The target is arsenate reductase from Piscirickettsiaceae, in a sequence that may be only one domain of the protein.

Target sequence: MKHAIIYHNPRCSKSRQTRTLLEENGFEIEEVRYLDTPPTVEMMDTLCDLLGVAPTEIVRTGEAEFKALGLSLKDNATNRQAWLEILHQHPKLIQRPIVRIGDKAVIGRPPENVLSLF

The binder is a nanobody, numbered here sequentially along its chain, and its starting sequence is: EVQLVESGGGLVQPGGSLRLSCAASGRTFSLGSMAWFRQAPGQEREFVAGIWLKYDMLLYADSVRGRFTNSRDNSKNTLYLQMNSLRAEDTAVYYCAAGGGGSIETTKQYLEYGYWGQGTLVTVSS

Modelled complex:
């Protein structure tokens, strides 16, 4: 049985499209709605490692909350733990969807990125 | 008794630099936040730069980002503000504050701070 974990907001079109691609390819999907259950700092750390990115690379800087908090990617650029905590406390800032299959992960933007995990 | 003592203010030309220090005594601050605020005549105190102590996360007002750098010494008793590329509009009394909240939002709110220094004057003029 093929198993995938999707971290998403199901109201987002990219998240729905990514889920559809996984279903069409026979995956059993475990859904994590990160706005309801924000990933822990430890889980975000793991996801960033699997994605091969620093936490700053998955911050949604276009989100109104980013500007309202007065955040800038120039501040704290090398402070991994600070950014992980920001994403945990402000999950709207997390880029989505994130798909994990085993020890690999991608961001489904575009949704076809998940094909690389197959 | 908790005391915050600012130093390093003075008169400087536009484009110049100053380094402010805030020496904390009476306890060690390890949680919550510390910050620099400033007040020009006829204005309310405004947030300049802060630090969320748990992760040493640095926060800056948009007007100073890229020009000012906030930091602490290894003993964590002294907060520094390196001010570069100073402008006339940076003229103000600069206050150190401590005992603030442990979130991004509360670090910027002057009403969240329980301890204040007496201020150090920075004047930027030709």
């Amino acid at each position: 049985m093929k198993h995938a974990i999707i971290y998403h907001n199901p109201r987002c079109s990219k998240s729905r499209q990514t889920r559809t691609l996984l279903e069409e390819n026979g995956f059993e999907i475990e859904e994590v709605r990160y706005l309801d259950t924000p990933p822990t700092v430890e889980m975000m750390d793991t996801l960033c490692d699997l994605l091969g990115v620093a936490p700053t690379e998955i911050v949604r800087t276009g989100e109104a909350e980013f500007k309202a908090l007065g955040l800038s990617l120039k501040d704290n650029a090398t402070n991994r733990q600070a950014w992980l905590e920001i994403l945990h406390q402000h999950p709207k800032l997390i880029q989505r969807p994130i798909v994990r299959i085993g020890d690999k992960a991608v961001i489904g933007r575009p949704p076809e990125n998940v094909l690389s995990l197959f | 008794e908790v005391q915050l003592v600012e130093s390093g203010g003075g008169l400087v030309q536009p484009g110049g630099s100053l380094r402010l220090s805030c020496a904390a005594s009476g306890r060690t601050f390890s949680l919550g936040s510390m910050a620099w605020f400033r007040q020009a005549p006829g204005q309310e105190r405004e947030f300049v730069a802060g630090i969320w102590l748990k992760y040493d996360m640095l926060l800056y007002a948009d007007s100073v980002r890229g020009r000012f750098t906030n930091s602490r010494d290894n003993s964590k008793n002294t907060l520094y503000l390196q001010m570069n590329s100073l402008r006339a509009e940076d003229t103000a009394v600069y206050y150190c504050a401590a005992g603030g909240g442990g979130s991004i939002e509360t670090t910027k709110q002057y009403l969240e701070y329980g301890y204040w220094g007496q201020g150090t004057l920075v004047t930027v003029s030709s």

Every structure and every verdict on binding below was computed from predicted models; nothing was measured in the laboratory.

The first variant carried M57F, made in the starting design, which served as the first parent. Binder residue M57 sits in CDR2, where its flexible side chain packed against N76, A82 and I86 of the target. The complex formed by the target and the binder bearing M57F was predicted to be tighter than the parent's. F57 kept all three contacts and added L71 and W83, while the binder's K108 gained a side-chain hydrogen bond to the backbone of target A68. The likely reason is that a broad aromatic ring covers more of this largely nonpolar surface than methionine does. M57F was carried forward into the new parent.

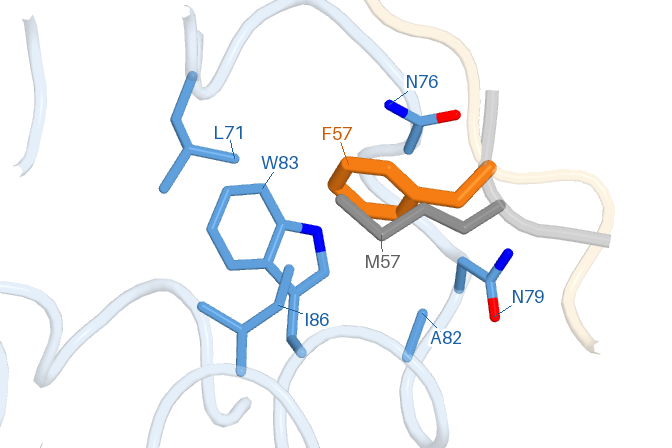
Close-up of M57F, with the old side chain gray, the new one orange and target residues L71, N76, N79, A82, W83 and I86 blue. Here and below, any dashes link polar atoms that lie close in one sampled model; a bond that most other predictions lack is treated as absent in the text.

The next variant tested F57Y, which adds a hydroxyl group to the ring that lay against target residues L71, N76, A82, W83 and I86. The substitution was predicted to render the binder less potent than the parent, and F57 was kept. Y57 touched the same five residues, so the contact list does not explain the loss. One inference is that the polar hydroxyl paid a cost near nonpolar side chains without gaining a hydrogen bond in return.

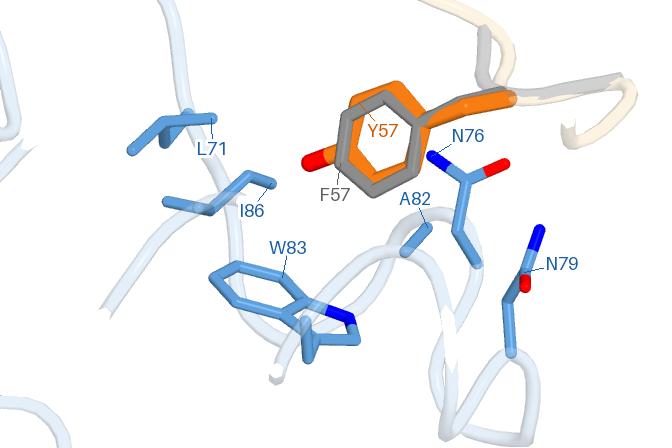
Close-up of F57Y, with target residues L71, N76, N79, A82, W83 and I86.

At the same position, F57K exchanged the aromatic ring, with its contacts to L71, N76, A82, W83 and I86, for a long chain ending in a positive charge. With K57 in place, the binder was predicted to bind the target far less readily than the parent, which stayed unchanged. The model placed the variant too uncertainly for any new contacts to be read. Lysine's charge is probably a poor match for a surface that includes leucine, alanine, tryptophan and isoleucine.

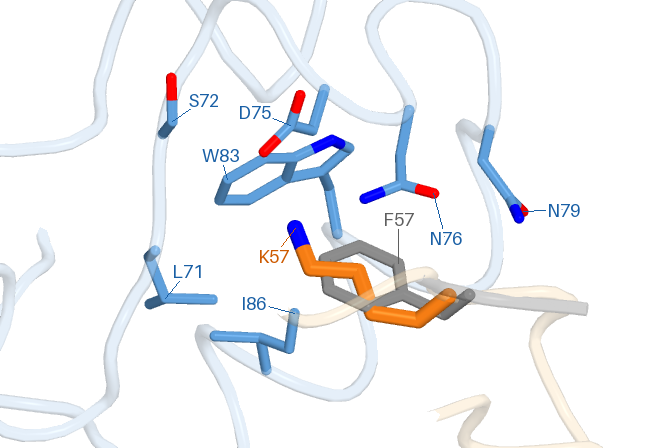
Close-up of F57K, the variant laid onto the earlier design's pose, with target residues L71, S72, D75, N76, N79, W83 and I86.

Two CDR2 substitutions then came together, W52P and L58Y. In the parent, W52 packed against target residues E85 and I86, while L58 made a hydrogen bond to N76 through its own backbone. What the double variant did to binding, by prediction, was reduce it severely, and neither substitution was kept. No reliable placement emerged, so the new contacts are unknown. Replacing tryptophan with the much smaller proline removes a large aromatic surface, which may have contributed, but the pair was not separated and the loss cannot be assigned to either member.

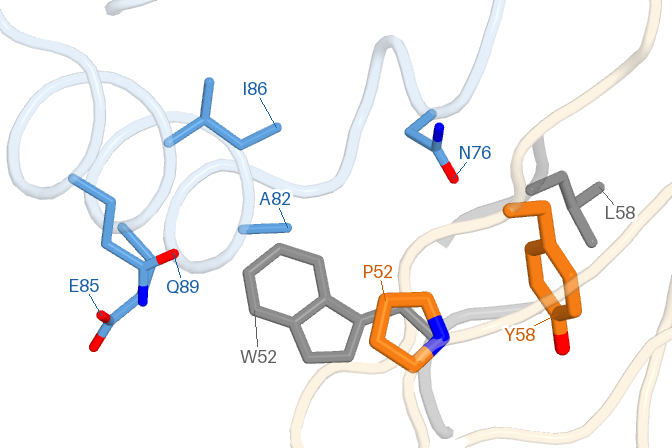
Close-up of W52P and L58Y, with target residues N76, A82, E85, I86 and Q89.

Attention moved to CDR3 with K108R. The parent's K108 used its side chain to hydrogen-bond to the backbone of target A68. Set against the parent, the K108R variant was predicted to be a stronger binder, and R108 was carried forward. The hydrogen bond to A68 was no longer seen; R108 packed against L69 instead. Arginine keeps the positive charge but has a larger, flatter end group, which may suit packing here better, though a single exchanged contact is a thin explanation for the gain.

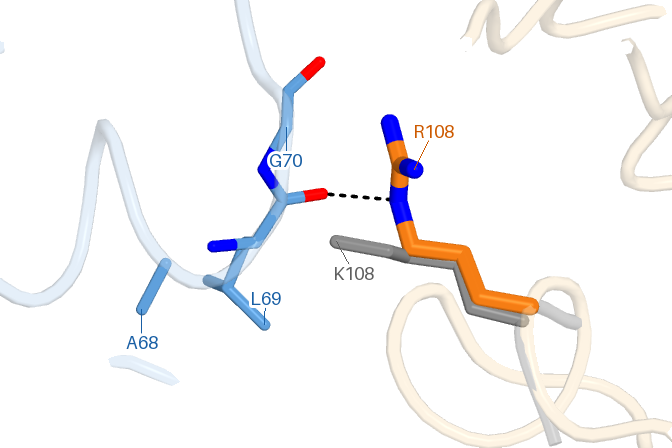
Close-up of K108R, with target residues A68, L69 and G70.

Back in CDR2, Y55T altered a residue with two roles: its backbone hydrogen-bonded to target N79, and its ring packed against Q81, A82 and E85. The variant's engagement with the target was predicted to fade, and Y55 was retained. T55 preserved the backbone hydrogen bond and the contacts with Q81 and A82 but lost E85. Elsewhere in the binder, W52 newly touched Q89 and K54 formed a salt bridge with E85. These gains evidently did not compensate, probably because threonine offers much less surface than tyrosine.

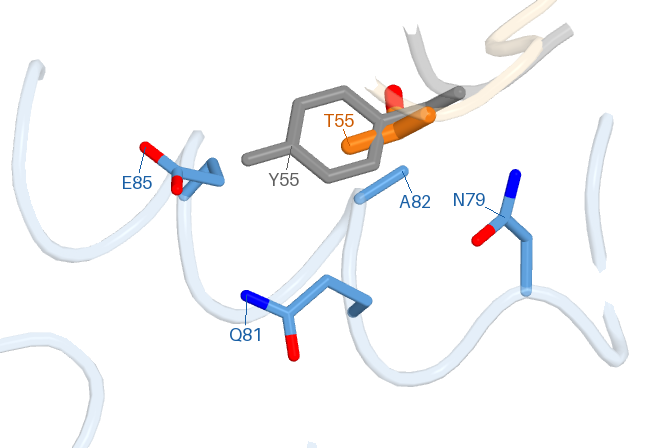
Close-up of Y55T, with target residues N79, Q81, A82 and E85.

A double variant combined Y55I with F57Y. Y55 supplied the backbone hydrogen bond to N79 and the packing on Q81, A82 and E85; F57 covered L71, N76, A82, W83 and I86. The complex formed by the target and the binder bearing both substitutions was predicted to be much looser than the parent's, which remained in place. The modelled pose was too uncertain to yield contacts. F57Y alone had cost less in an earlier parent, so Y55I may have added to the damage, but it was never tested alone.

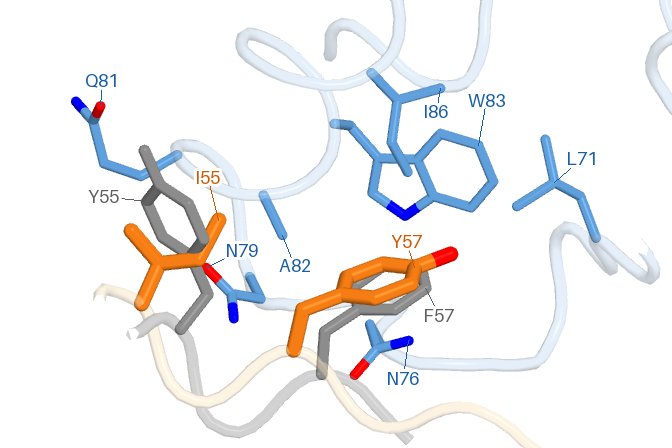
Close-up of Y55I and F57Y, with target residues L71, N76, N79, Q81, A82, W83 and I86.

L58F and E105D were next introduced together. L58, in CDR2, made its backbone hydrogen bond to N76; E105, in CDR3, packed against L69 and H90 of the target and also hydrogen-bonded to H90. The pair was predicted to render the binder about as potent as the parent, and neither substitution was adopted. F58 kept the backbone bond, and F57 gained a contact with N79. D105, one carbon shorter than glutamate, lost H90 and made only slight contact with L69. Gains and losses may have offset one another, but the pair does not show how much each substitution contributed.

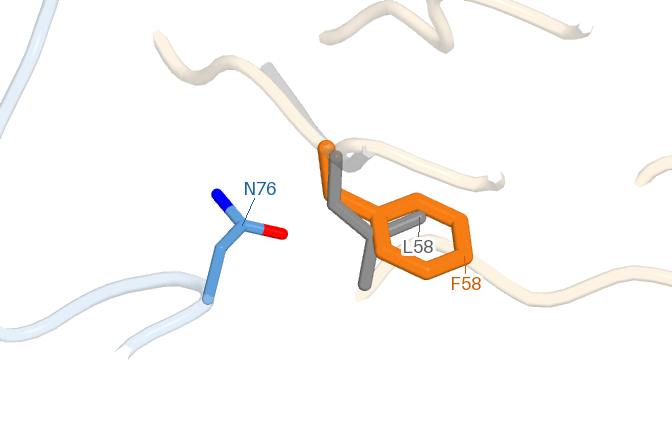
Close-up of L58F, with target residue N76.

G99L placed a bulky nonpolar side chain in CDR3 at a position where the parent's glycine had no lasting contact with the target. Bearing L99, the binder was predicted to bind the target much as before, and the parent stood. L99 made no steady contact either, while I104, further along the loop, lost its packing on target L69. That loss had no visible effect on the overall prediction, and the contacts do not show why.

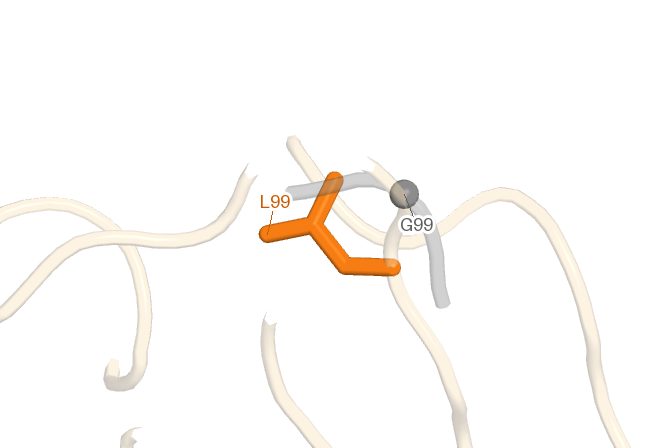
Close-up of G99L, with no target residue close enough to be drawn.

F57M returned position 57 to the residue found in the starting design, now in a parent that carried R108. F57 was still packed against L71, N76, A82, W83 and I86. What the substitution did to binding, by prediction, was reduce it sharply, so F57 stayed. M57 touched N76, A82 and I86 but not L71 or W83, the same two contacts that had appeared with M57F. The narrower, non-aromatic side chain probably left part of the surface uncovered.

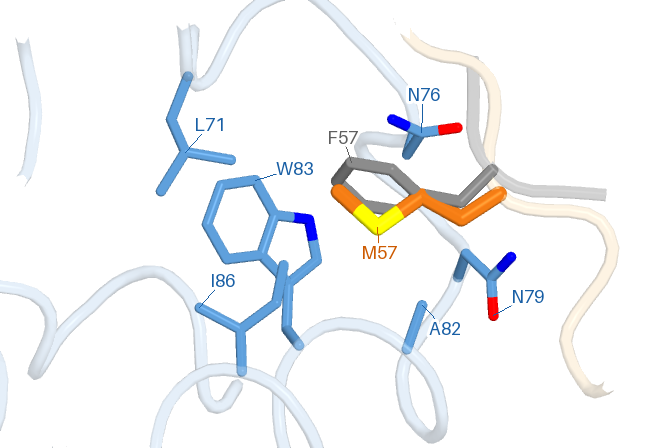
Close-up of F57M, with target residues L71, N76, N79, A82, W83 and I86.

F57Y was then repeated in the parent with R108, where F57 had the same five target contacts as before. Set against that parent, the variant was predicted to be a weaker binder, and it was not kept. Y57 again held L71, N76, A82, W83 and I86, and I104 even gained a contact with L71. As the contacts were not reduced, the cost of placing a hydroxyl beside nonpolar groups remains a plausible inference, not a demonstrated cause.

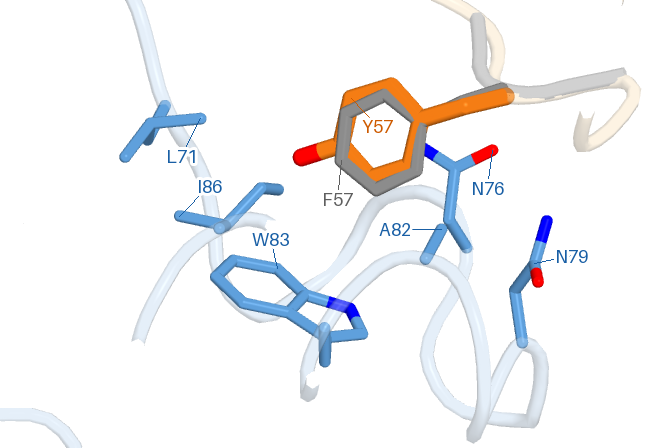
Close-up of F57Y, with target residues L71, N76, N79, A82, W83 and I86.

Another double variant joined Y55N to F57K. It replaced the tyrosine that bonded to N79 through its backbone and packed on Q81, A82 and E85, together with the phenylalanine lying on L71, N76, A82, W83 and I86. The variant's engagement with the target was predicted to fade drastically, and the parent was retained. Its contacts could not be read with confidence. K57 alone had already been predicted to be severely harmful, so the result says little about N55 itself.

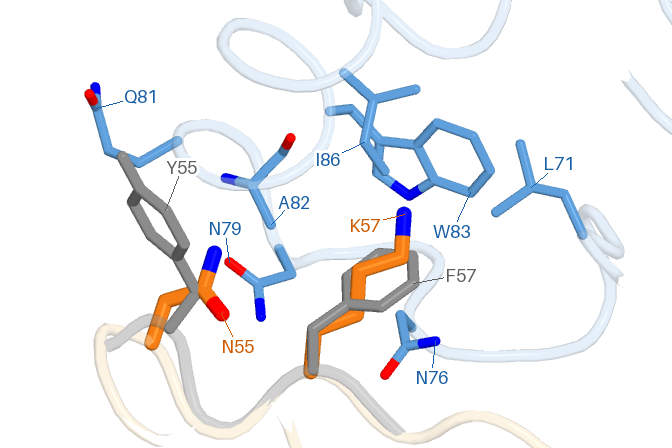
Close-up of Y55N and F57K, the variant laid onto the earlier design's pose, with target residues L71, N76, N79, Q81, A82, W83 and I86.

G99L returned in company with T107I, both in CDR3. Neither G99 nor T107 had a steady contact with the target in the parent. The complex formed by the target and this double variant was predicted to be tighter than the parent's, and both substitutions were carried forward. L99 and I107 still did not touch the target steadily, though I104 gained packing on L71. Since G99L alone had changed little, T107I probably mattered, either by itself or in combination with L99. Any effect would seem to be indirect, perhaps through the loop's shape.

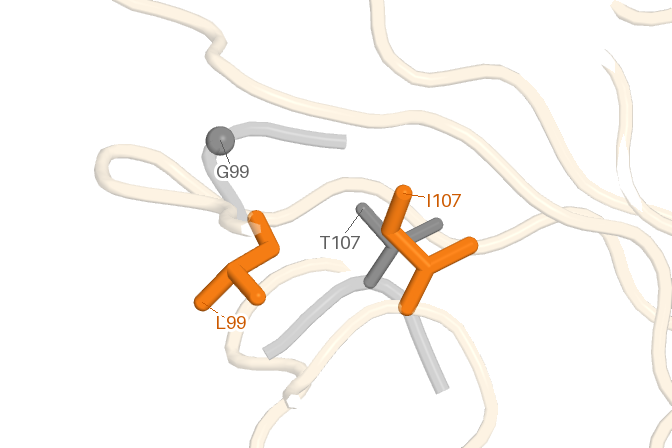
Close-up of G99L and T107I, with no target residue close enough to be drawn.

In this new parent, F57 reached N79 as well as L71, N76, A82, W83 and I86, and F57Y was tried once more. The substitution was predicted to render the binder far less potent than the parent, and F57 remained. This time Y57 kept N76, A82, W83 and I86 but lost L71 and N79. The lost packing may explain part of the drop, with the added polarity again a likely contributor.

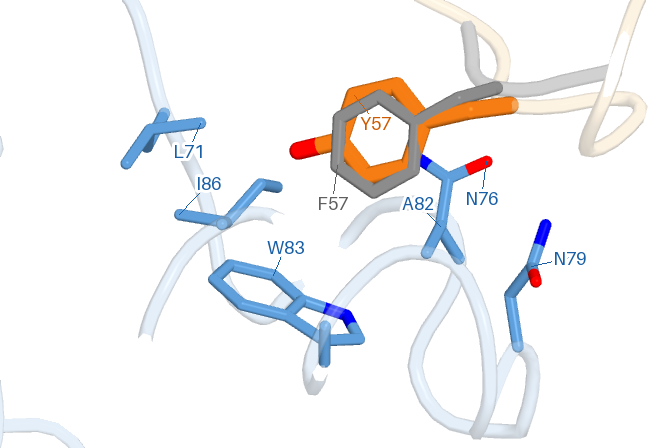
Close-up of F57Y, with target residues L71, N76, N79, A82, W83 and I86.

I104P changed the CDR3 isoleucine that packed against L69, L71, I86 and H90 of the target. Carrying P104, the binder was predicted to bind the target less readily, and I104 was kept. P104 still touched L69, L71 and I86 but not H90, and the neighbouring E105 lost its hydrogen bond to H90. Proline is more rigid than isoleucine and may have shifted the loop away from that histidine.

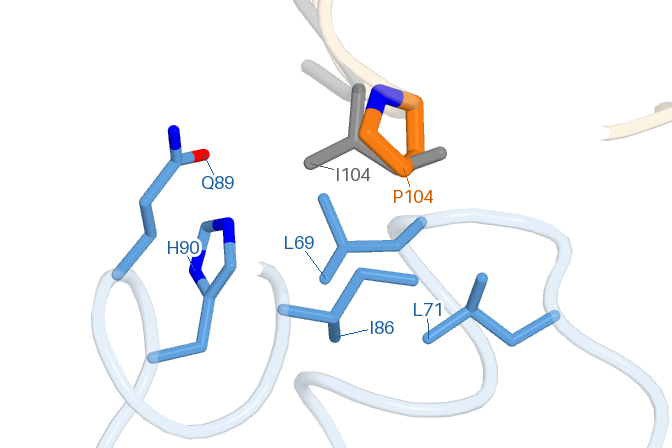
Close-up of I104P, with target residues L69, L71, I86, Q89 and H90.

F57L kept position 57 nonpolar but removed the aromatic ring that spanned L71, N76, N79, A82, W83 and I86. What the variant did to binding, by prediction, was reduce it, and the parent stood. L57 retained only A82 and I86. W52 lost I86, and Y55 lost Q81 and A82; in exchange, the backbone of D56 hydrogen-bonded to N79 and R65 packed on D75. Leucine's smaller surface probably could not hold the same patch.

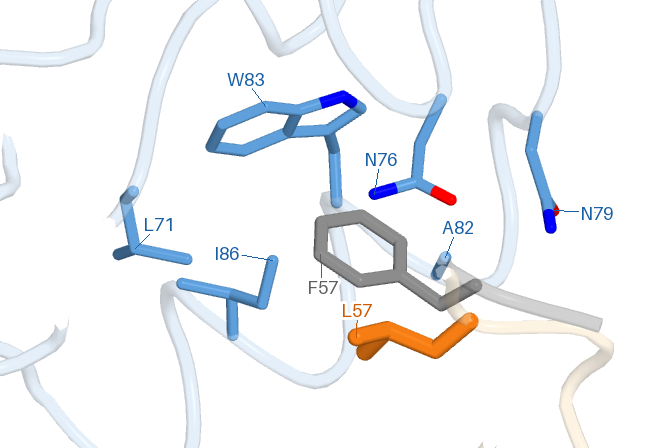
Close-up of F57L, with target residues L71, N76, N79, A82, W83 and I86.

The overall best was therefore the parent carrying M57F, K108R, G99L and T107I, predicted to bind far better than the starting design: EVQLVESGGGLVQPGGSLRLSCAASGRTFSLGSMAWFRQAPGQEREFVAGIWLKYDFLLYADSVRGRFTNSRDNSKNTLYLQMNSLRAEDTAVYYCAALGGGSIETIRQYLEYGYWGQGTLVTVSS

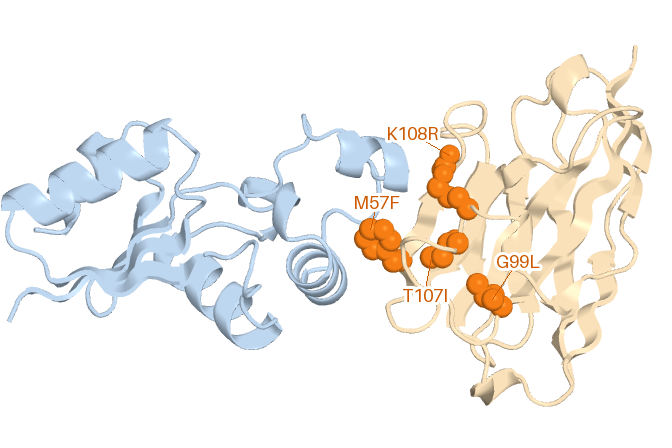
The whole final complex, with the target pale blue, the binder pale orange and the side chains that differ from the start shown as orange spheres.

The predictions favor a binder that sets a flat, nonpolar aromatic side chain at position 57, over the target's L71, N76, N79, A82, W83 and I86. Phenylalanine outranked tyrosine in every parent tried, and also methionine, leucine and lysine; a charge there is the change most clearly to avoid. At position 55, tyrosine was favored over threonine, while isoleucine and asparagine were seen only alongside changes at 57. W52 is best kept as a large aromatic facing E85 and I86, though its one replacement was paired with L58Y. In CDR3, a nonpolar isoleucine at 104 was favored over proline, and arginine over lysine at 108. E105 reached H90, yet its shortening to aspartate, together with L58F, cost nothing overall. Y60 and R65, both near D75, were never varied, but the salt bridge from R65 suits that acidic residue. Finally, L99 with I107 suggests that residues without target contacts can still matter.